The target is a DUF2744 domain-containing protein from Nocardia.

Target sequence: MTFWSIDSIDPADPEQRFLPALQAIPIMGRTPIIFPEPIARAISKHLTEAGCPPMDASLAVKKFQRPYRGEQTVFNPAGQWVDIDAPEPEPVVIQDPAAMTVREREAQVERLRYLGYRINDPEPATPTAKVVDTLDTPPRFDPAAHSVREVNTYLRELGEDDPLERRRVLHAERQGKGRNGILKRHQKEGA

Starting minibinder: SLEDDEEELRFLARLIRGIIRWHRRAVRAGESQELVEAIAQLVRNQTTIYTAFRAEYLRERARRQ

The two are predicted to dock like this:
């Protein structure tokens, strides 16, 4: 995860100007949206072109706070947005690497590499661009886990934009509970 | 609460499905490889969160009778 701070971006660049505000945006409850940098840069550029003024810390009511220690969850891998007045967490003692044995340092380097940090890295072997082929396992709506009303609402919200998904849901219902309140309703609509 | 978490999971699932549709449209429209890859990464980011959240929710629901 990339961390963006006022000190780490070029505020004169429209694509960087708003990046600190766009990290881990809380959208509902505990769930952030994690924009990859190209998308965040596009949003920052758009906000600039739309006339949004530069970020002004004196107007802020929230700040992005990085944890020192505590339960790390997938919800906030690099930090979270907190009230501007929230106290900074107390620093934790981190073991001095110079006080570690060689074996201990080697073990820590391996752990950091597993988390994705580059430490004494060779040059990257090969760039890859095969991202599209890995999108075939999205979360899927399961009609069996939902009421007749919920399934019908989902199918209506889906509309005509995704006929394959509509067919998949109706097939799953037919192979599962087979509820007439769903199957008969969408049979007449040409589903 | 479990009710609030369930609602949040449903919202997140709808969001992820919408991003997948966006990815499909970007590929069809011939958008840049950089943008197509970024949208795919957004799907993975949110799917990772969803999967972990759902697992946590199911464990907690099982513990609460």
């Amino acid at each position: 995860m990339t961390f963006w701070s006022i000190d780490s971006i070029d505020p004169a660049d429209p694509e960087q100007r708003f990046l600190p505000a766009l990290q881990a945006i809380p959208i509902m409850g505990r769930t952030p949206i994690i924009f990859p940098e190209p998308i965040a840069r596009a949003i920052s550029k758009h906000l600039t072109e739309a006339g949004c003024p530069p970020m002004d810390a004196s107007l802020a009511v929230k700040k992005f706070q990085r944890p020192y220690r505590g339960e790390q969850t997938v919800f906030n891998p690099a930090g979270q947005w907190v009230d501007i007045d929230a106290p900074e967490p107390e620093p934790v003692v981190i073991q001095d690497p110079a006080a570690m044995t060689v074996r201990e340092r080697e073990a820590q380097v391996e752990r950091l590499r597993y988390l994705g940090y580059r430490i004494n890295d060779p040059e990257p072997a090969t760039p890859t661009a095969k991202v599209v082929d890995t999108l075939d396992t999205p979360p899927r709506f399961d009609p069996a886990a939902h009421s007749v009303r919920e399934v019908n609402t989902y199918l209506r919200e889906l509309g005509e934009d995704d006929p394959l998904e509509r067919r998949r849901v109706l097939h799953a219902e037919r192979q599962g509970k087979g509820r007439n309140g769903i199957l008969k309703r969408h049979q007449k609509e040409g589903a | 609460s479990l009710e609030d978490d369930e609602e949040e999971l449903r919202f997140l699932a709808r969001l992820i499905r919408g991003i997948i549709r966006w990815h499909r449209r970007a590929v069809r429209a011939g958008e840049s490889q950089e943008l197509v890859e970024a949208i795919a990464q957004l799907v993975r980011n949110q799917t990772t969160i969803y999967t972990a959240f759902r697992a946590e929710y199911l464990r907690e629901r099982a513990r609460r009778q």

All structures and binding effects here are computed predictions, not measurements.

Problem: Say whether Asp5Gly with Arg17Lys is predicted to hurt or help binding.

Solution: Neither. On the binder's first helix, Asp5 gives up a salt bridge to target Arg30, and position 17 stops touching target Tyr154. Both contacts appear dispensable, and the starting design remains the running best.

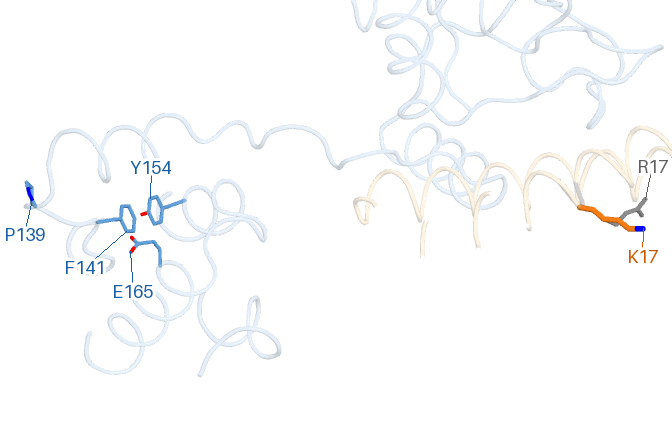
Arg17Lys near target Pro139, Phe141, Tyr154 and Glu165, with the old side chain gray, the new one orange and target residues blue. Dashes in these pictures mark polar contacts in a single prediction; the text goes by what most predictions agree on, which may be fewer bonds.

Problem: Does Arg44Glu give better predicted affinity than the running best has?

Solution: No, about equal, so it is not kept. Neither side chain at this second-helix position holds a steady contact with the target, which probably explains why reversing the charge matters so little.

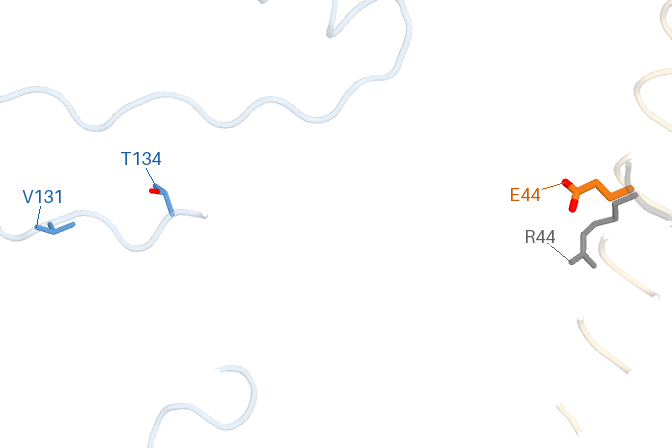
Arg44Glu with target Val131 and Thr134.

Problem: What is the computed verdict on Leu15Phe?

Solution: Beneficial, and the change joins the running best. Both residues rest against target Ile33 from the first helix. The partner is the same, but the larger aromatic ring may cover its hydrophobic side chain more fully.

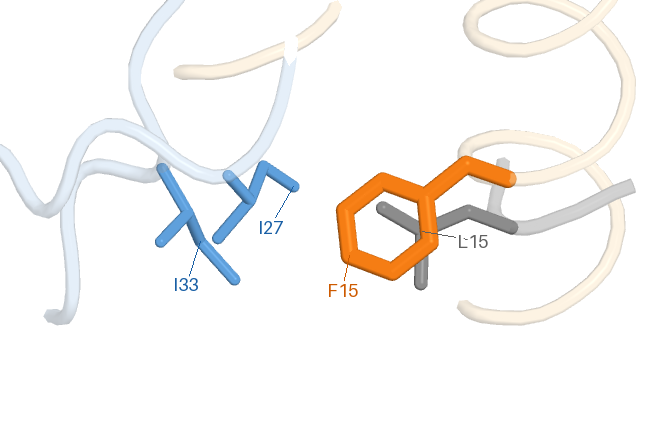
Leu15Phe with target Ile27 and Ile33.

Problem: Would you tell me whether the Glu8Arg variant is expected to bind more tightly or more loosely than the running best?

Solution: Far more loosely, so Glu8 stays. From the first helix, the glutamate lies along the target loop from Met28 to Arg30 and hydrogen-bonds to the backbone of Arg30 and Thr31 and to the Thr31 side chain. Arginine, a poor substitute for a hydrogen-bond acceptor, only grazes Met28. The binder shifts, and its Phe53 and Glu56 lose hold of target Arg30.

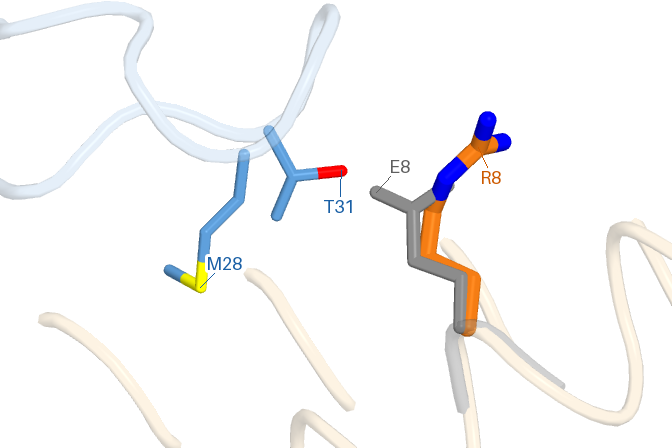
Glu8Arg with target Met28 and Thr31, the old binder overlaid on the new pose.

Problem: Does Glu8Asp with Gln46Leu hurt or help predicted binding?

Solution: It hurts greatly, and the pair is dropped. No reliable bound arrangement emerges, so the new contacts are unknown. Aspartate may be too short for Glu8's hydrogen bonds, while leucine cannot make those of second-helix Gln46 to the backbone of target Pro32 and Ile34. This round cannot divide the blame.

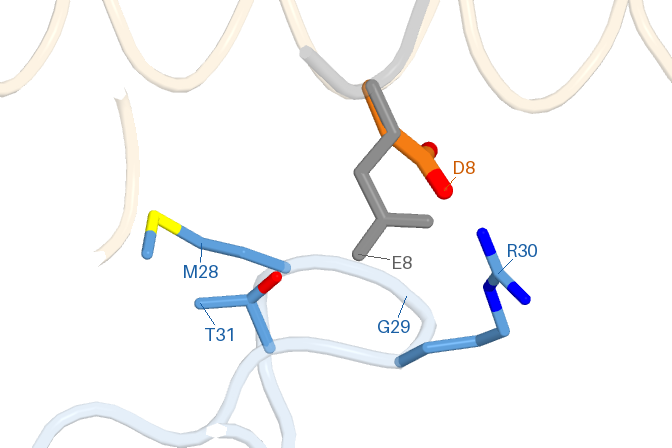
Glu8Asp with target Met28, Gly29, Arg30 and Thr31.

Problem: Does Asn45Asp improve on the modelled affinity of the running best?

Solution: No, it is much poorer, and Asn45 stays. This second-helix residue sits against target Ile34 and hydrogen-bonds to its backbone, whereas aspartate only brushes target Met1 and Ile34. Since the two are nearly the same shape, the likely cost is trading the amide's hydrogen-bond donor for a negative charge.

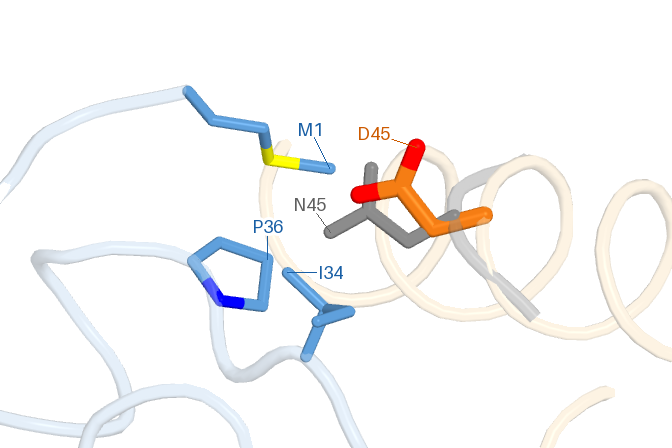
Asn45Asp with target Met1, Ile34 and Pro36.

Problem: What is the predicted verdict on Leu12Met with Arg25Lys?

Solution: Neutral, and neither is kept. On the first helix, methionine meets target Thr31 as leucine does, and position 25 has no lasting contact either way. Binder Leu42 picks up target Ile39, to no evident benefit.

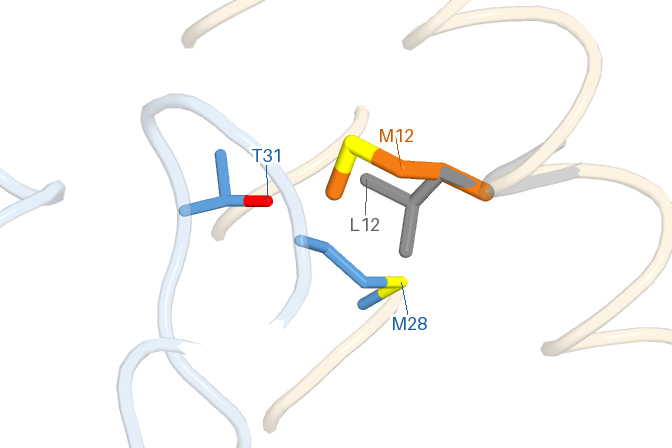
Leu12Met with target Met28 and Thr31, the old binder overlaid on the new pose.

Problem: Is the Glu8Lys variant expected to bind more tightly or more loosely than the running best?

Solution: Far more loosely, and it is discarded. Lysine touches target Met28 but makes none of the glutamate's hydrogen bonds. Binder Asp5 and Phe53 also lose target Arg30, though Leu42 gains target Ile39. As with arginine, a positive group that cannot accept hydrogen bonds seems ill suited to this loop.

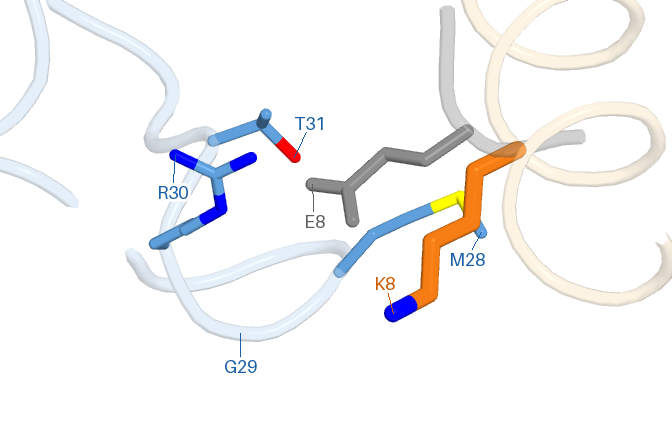
Glu8Lys with target Met28, Gly29, Arg30 and Thr31.

Problem: Say whether Leu35Trp hurts or helps computed binding.

Solution: It helps, and is carried forward alongside Phe15. Leucine at this second-helix position makes no steady contact, but tryptophan reaches Ile39 and Ala42 on a target helix. Binder Leu42 also gains target Ile39. The large ring probably extends the buried hydrophobic surface.

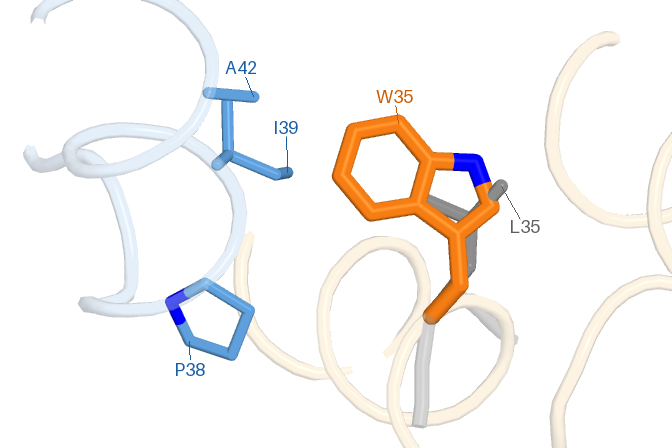
Leu35Trp with target Pro38, Ile39 and Ala42.

Problem: Does Glu56Tyr give better predicted affinity than the running best has?

Solution: No, about equal, so Glu56 stays. Late in the second helix, tyrosine keeps the contact with target Phe75 but gives up a salt bridge to target Arg30, which binder Phe53 also stops touching. This salt bridge, too, looks optional.

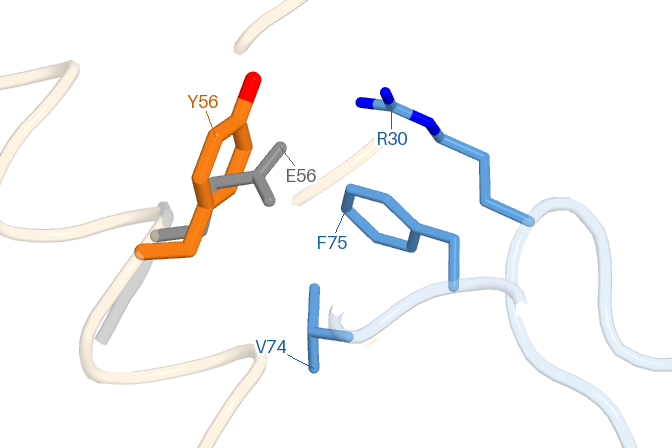
Glu56Tyr with target Arg30, Val74 and Phe75.

Problem: What is the modelled verdict on Glu8Tyr?

Solution: Neutral, and it is not adopted. Like glutamate, tyrosine hydrogen-bonds to the backbone of target Arg30 and Thr31 and to the Thr31 side chain, and it adds a bond to the Met28 backbone. Elsewhere, binder Phe53 loses target Thr31 and Glu56 loses its salt bridge. Position 8 apparently needs to reach and hydrogen-bond to the loop, with or without a negative charge.

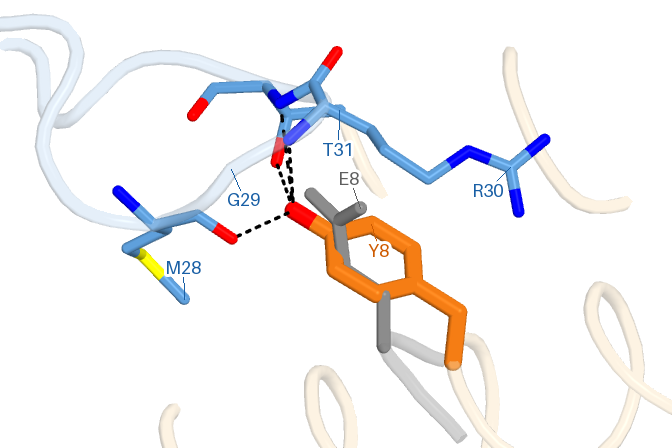
Glu8Tyr with target Met28, Gly29, Arg30 and Thr31.

Problem: Would you tell me whether the Ile49Met variant is predicted to bind more tightly or more loosely?

Solution: Neither; it does about as well as the running best, which stands. From the second helix, isoleucine touches target Thr31 and Pro32, and the longer methionine adds Ile34 and Phe75. Binder Glu56 gains target Val74, while Phe53 loses target Thr31. Broader contact alone brings no advantage here.

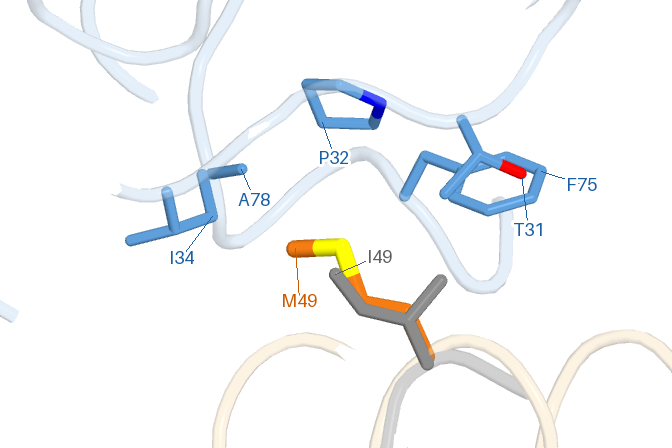
Ile49Met with target Thr31, Pro32, Ile34, Phe75 and Ala78, the old binder overlaid on the new pose.

Problem: Does Glu34Met hurt or help predicted binding?

Solution: Neither, and it is set aside. Both side chains lean on target Pro38 from the second helix, presumably through their carbon chains, so the charge seems unimportant.

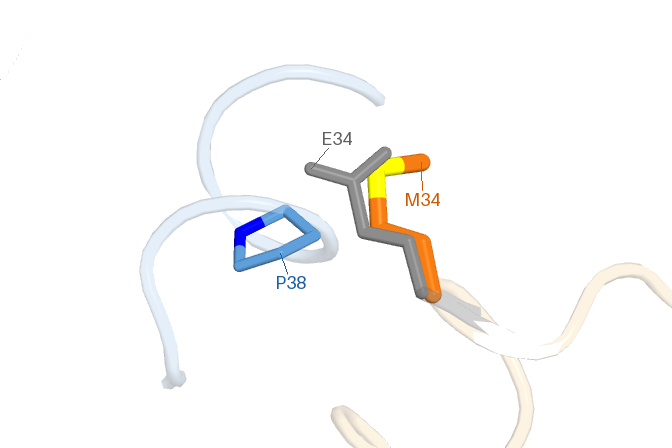
Glu34Met with target Pro38.

Problem: Does Asp5His improve on the computed affinity of the running best?

Solution: No, it is about equal, and Asp5 stays. Histidine replaces the salt bridge to target Arg30 with a glancing touch. As the round with glycine also suggests, this charge pair contributes little.

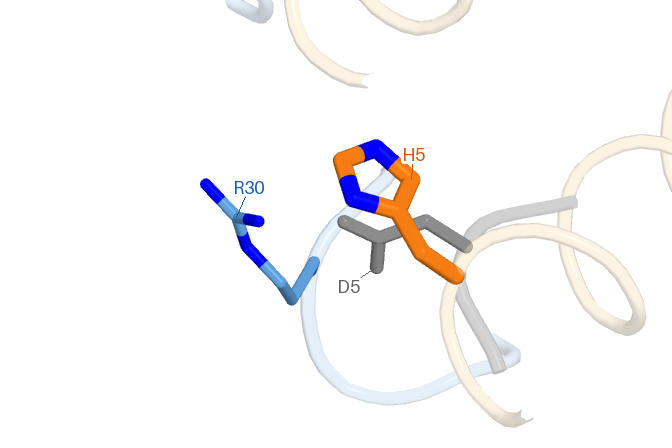
Asp5His with target Arg30.

Problem: What is the predicted verdict on Leu42Phe?

Solution: Neutral, so Leu42 stays. This second-helix leucine already nestles against target Phe35, Pro36 and Ile39. Phenylalanine adds target Ile33 and Ile34, while binder Glu34 loses target Pro38. The patch seems to accept either hydrophobic residue without rewarding extra bulk.

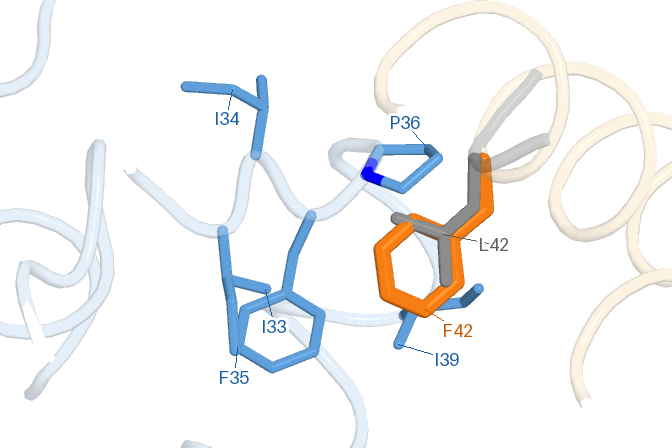
Leu42Phe with target Ile33, Ile34, Phe35, Pro36 and Ile39.

Problem: Is the variant with Leu12Phe and Ile49Thr expected to bind more tightly or more loosely than the running best?

Solution: More tightly, and both changes are carried forward. Position 12 keeps target Thr31 and trades Met28 for Ile27, while position 49 leaves target Thr31 and Pro32 for Phe75. Binder Glu7 gains target Met28 and Phe11 gains target Ile27, but Phe53 loses target Arg30 and Thr31. The first helix may settle better against the hydrophobic part of the loop, though neither change can be credited alone.

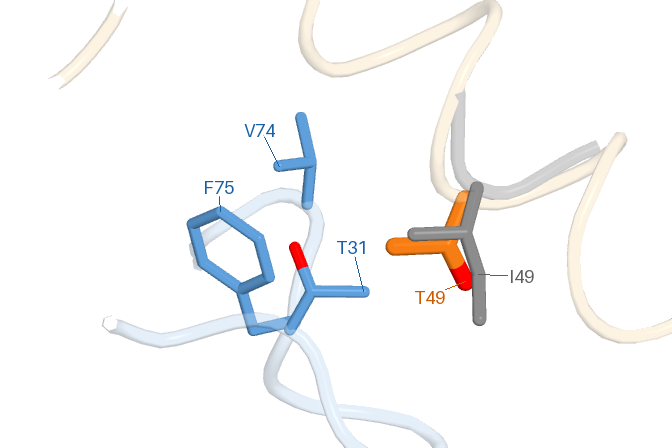
Ile49Thr with target Thr31, Val74 and Phe75, the old binder overlaid on the new pose.

Problem: Say whether Gln46Ile hurts or helps modelled binding.

Solution: It hurts greatly, and Gln46 stays. Its hydrogen bonds to the backbone of target Pro32 and Ile34 give way to a nonpolar contact with Ile33. Binder Glu7 also loses target Met28, and Glu8 loses its bond to the Thr31 backbone. Isoleucine probably leaves the target's polar backbone groups without partners, as leucine may have done in the earlier pair.

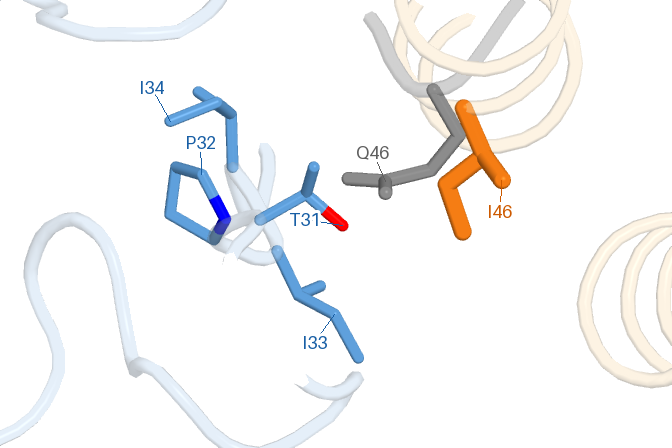
Gln46Ile with target Thr31, Pro32, Ile33 and Ile34.

Problem: Does Ala40Gly give better predicted affinity than the running best has?

Solution: No, about equal, and it is not kept. Neither residue steadily contacts the target, and glycine's tendency to loosen a helix has no evident cost at this spot in the second helix.

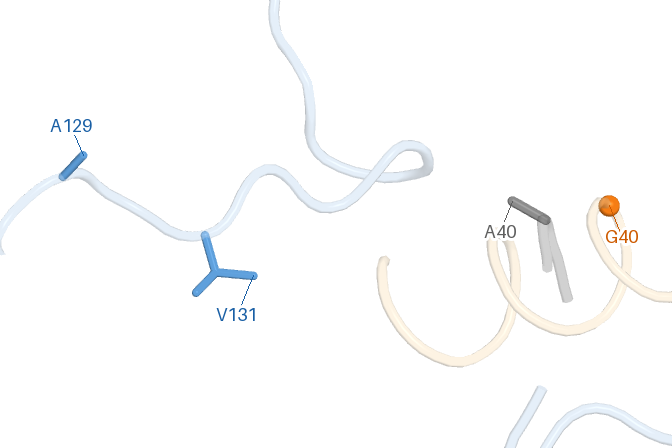
Ala40Gly with target Ala129 and Val131.

The best design overall carries Leu12Phe, Leu15Phe, Leu35Trp and Ile49Thr. It is predicted to bind far better than the start, with a confidently modelled interface.

Final sequence: SLEDDEEELRFFARFIRGIIRWHRRAVRAGESQEWVEAIAQLVRNQTTTYTAFRAEYLRERARRQ

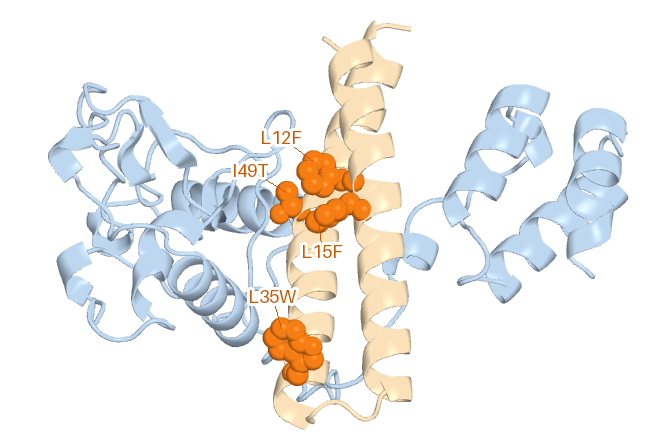
The final complex, with the target pale blue, the binder pale orange and side chains that differ from the start as orange spheres.

The predictions favor a binder that hydrogen-bonds to the target's loop backbone and covers the hydrophobic residues around it. Binder position 8 needs a long side chain that can bond to target Arg30 and Thr31, either glutamate or tyrosine. Binder Asn45 and Gln46 supply the amides that engage the backbone of target Pro32 and Ile34.

Around these anchors, the predictions favor binder Phe15 against target Ile33 and binder Trp35 against target Pro38, Ile39 and Ala42. Leucine or phenylalanine serves at position 42. Binder Phe12 and Thr49, meeting target Ile27 and Phe75 respectively, are supported only as a pair. The salt bridges from positions 5 and 56 appear optional. The changes to avoid are those that strip the anchoring hydrogen bonds: a positive residue at 8, aspartate at 45 or an aliphatic side chain at 46.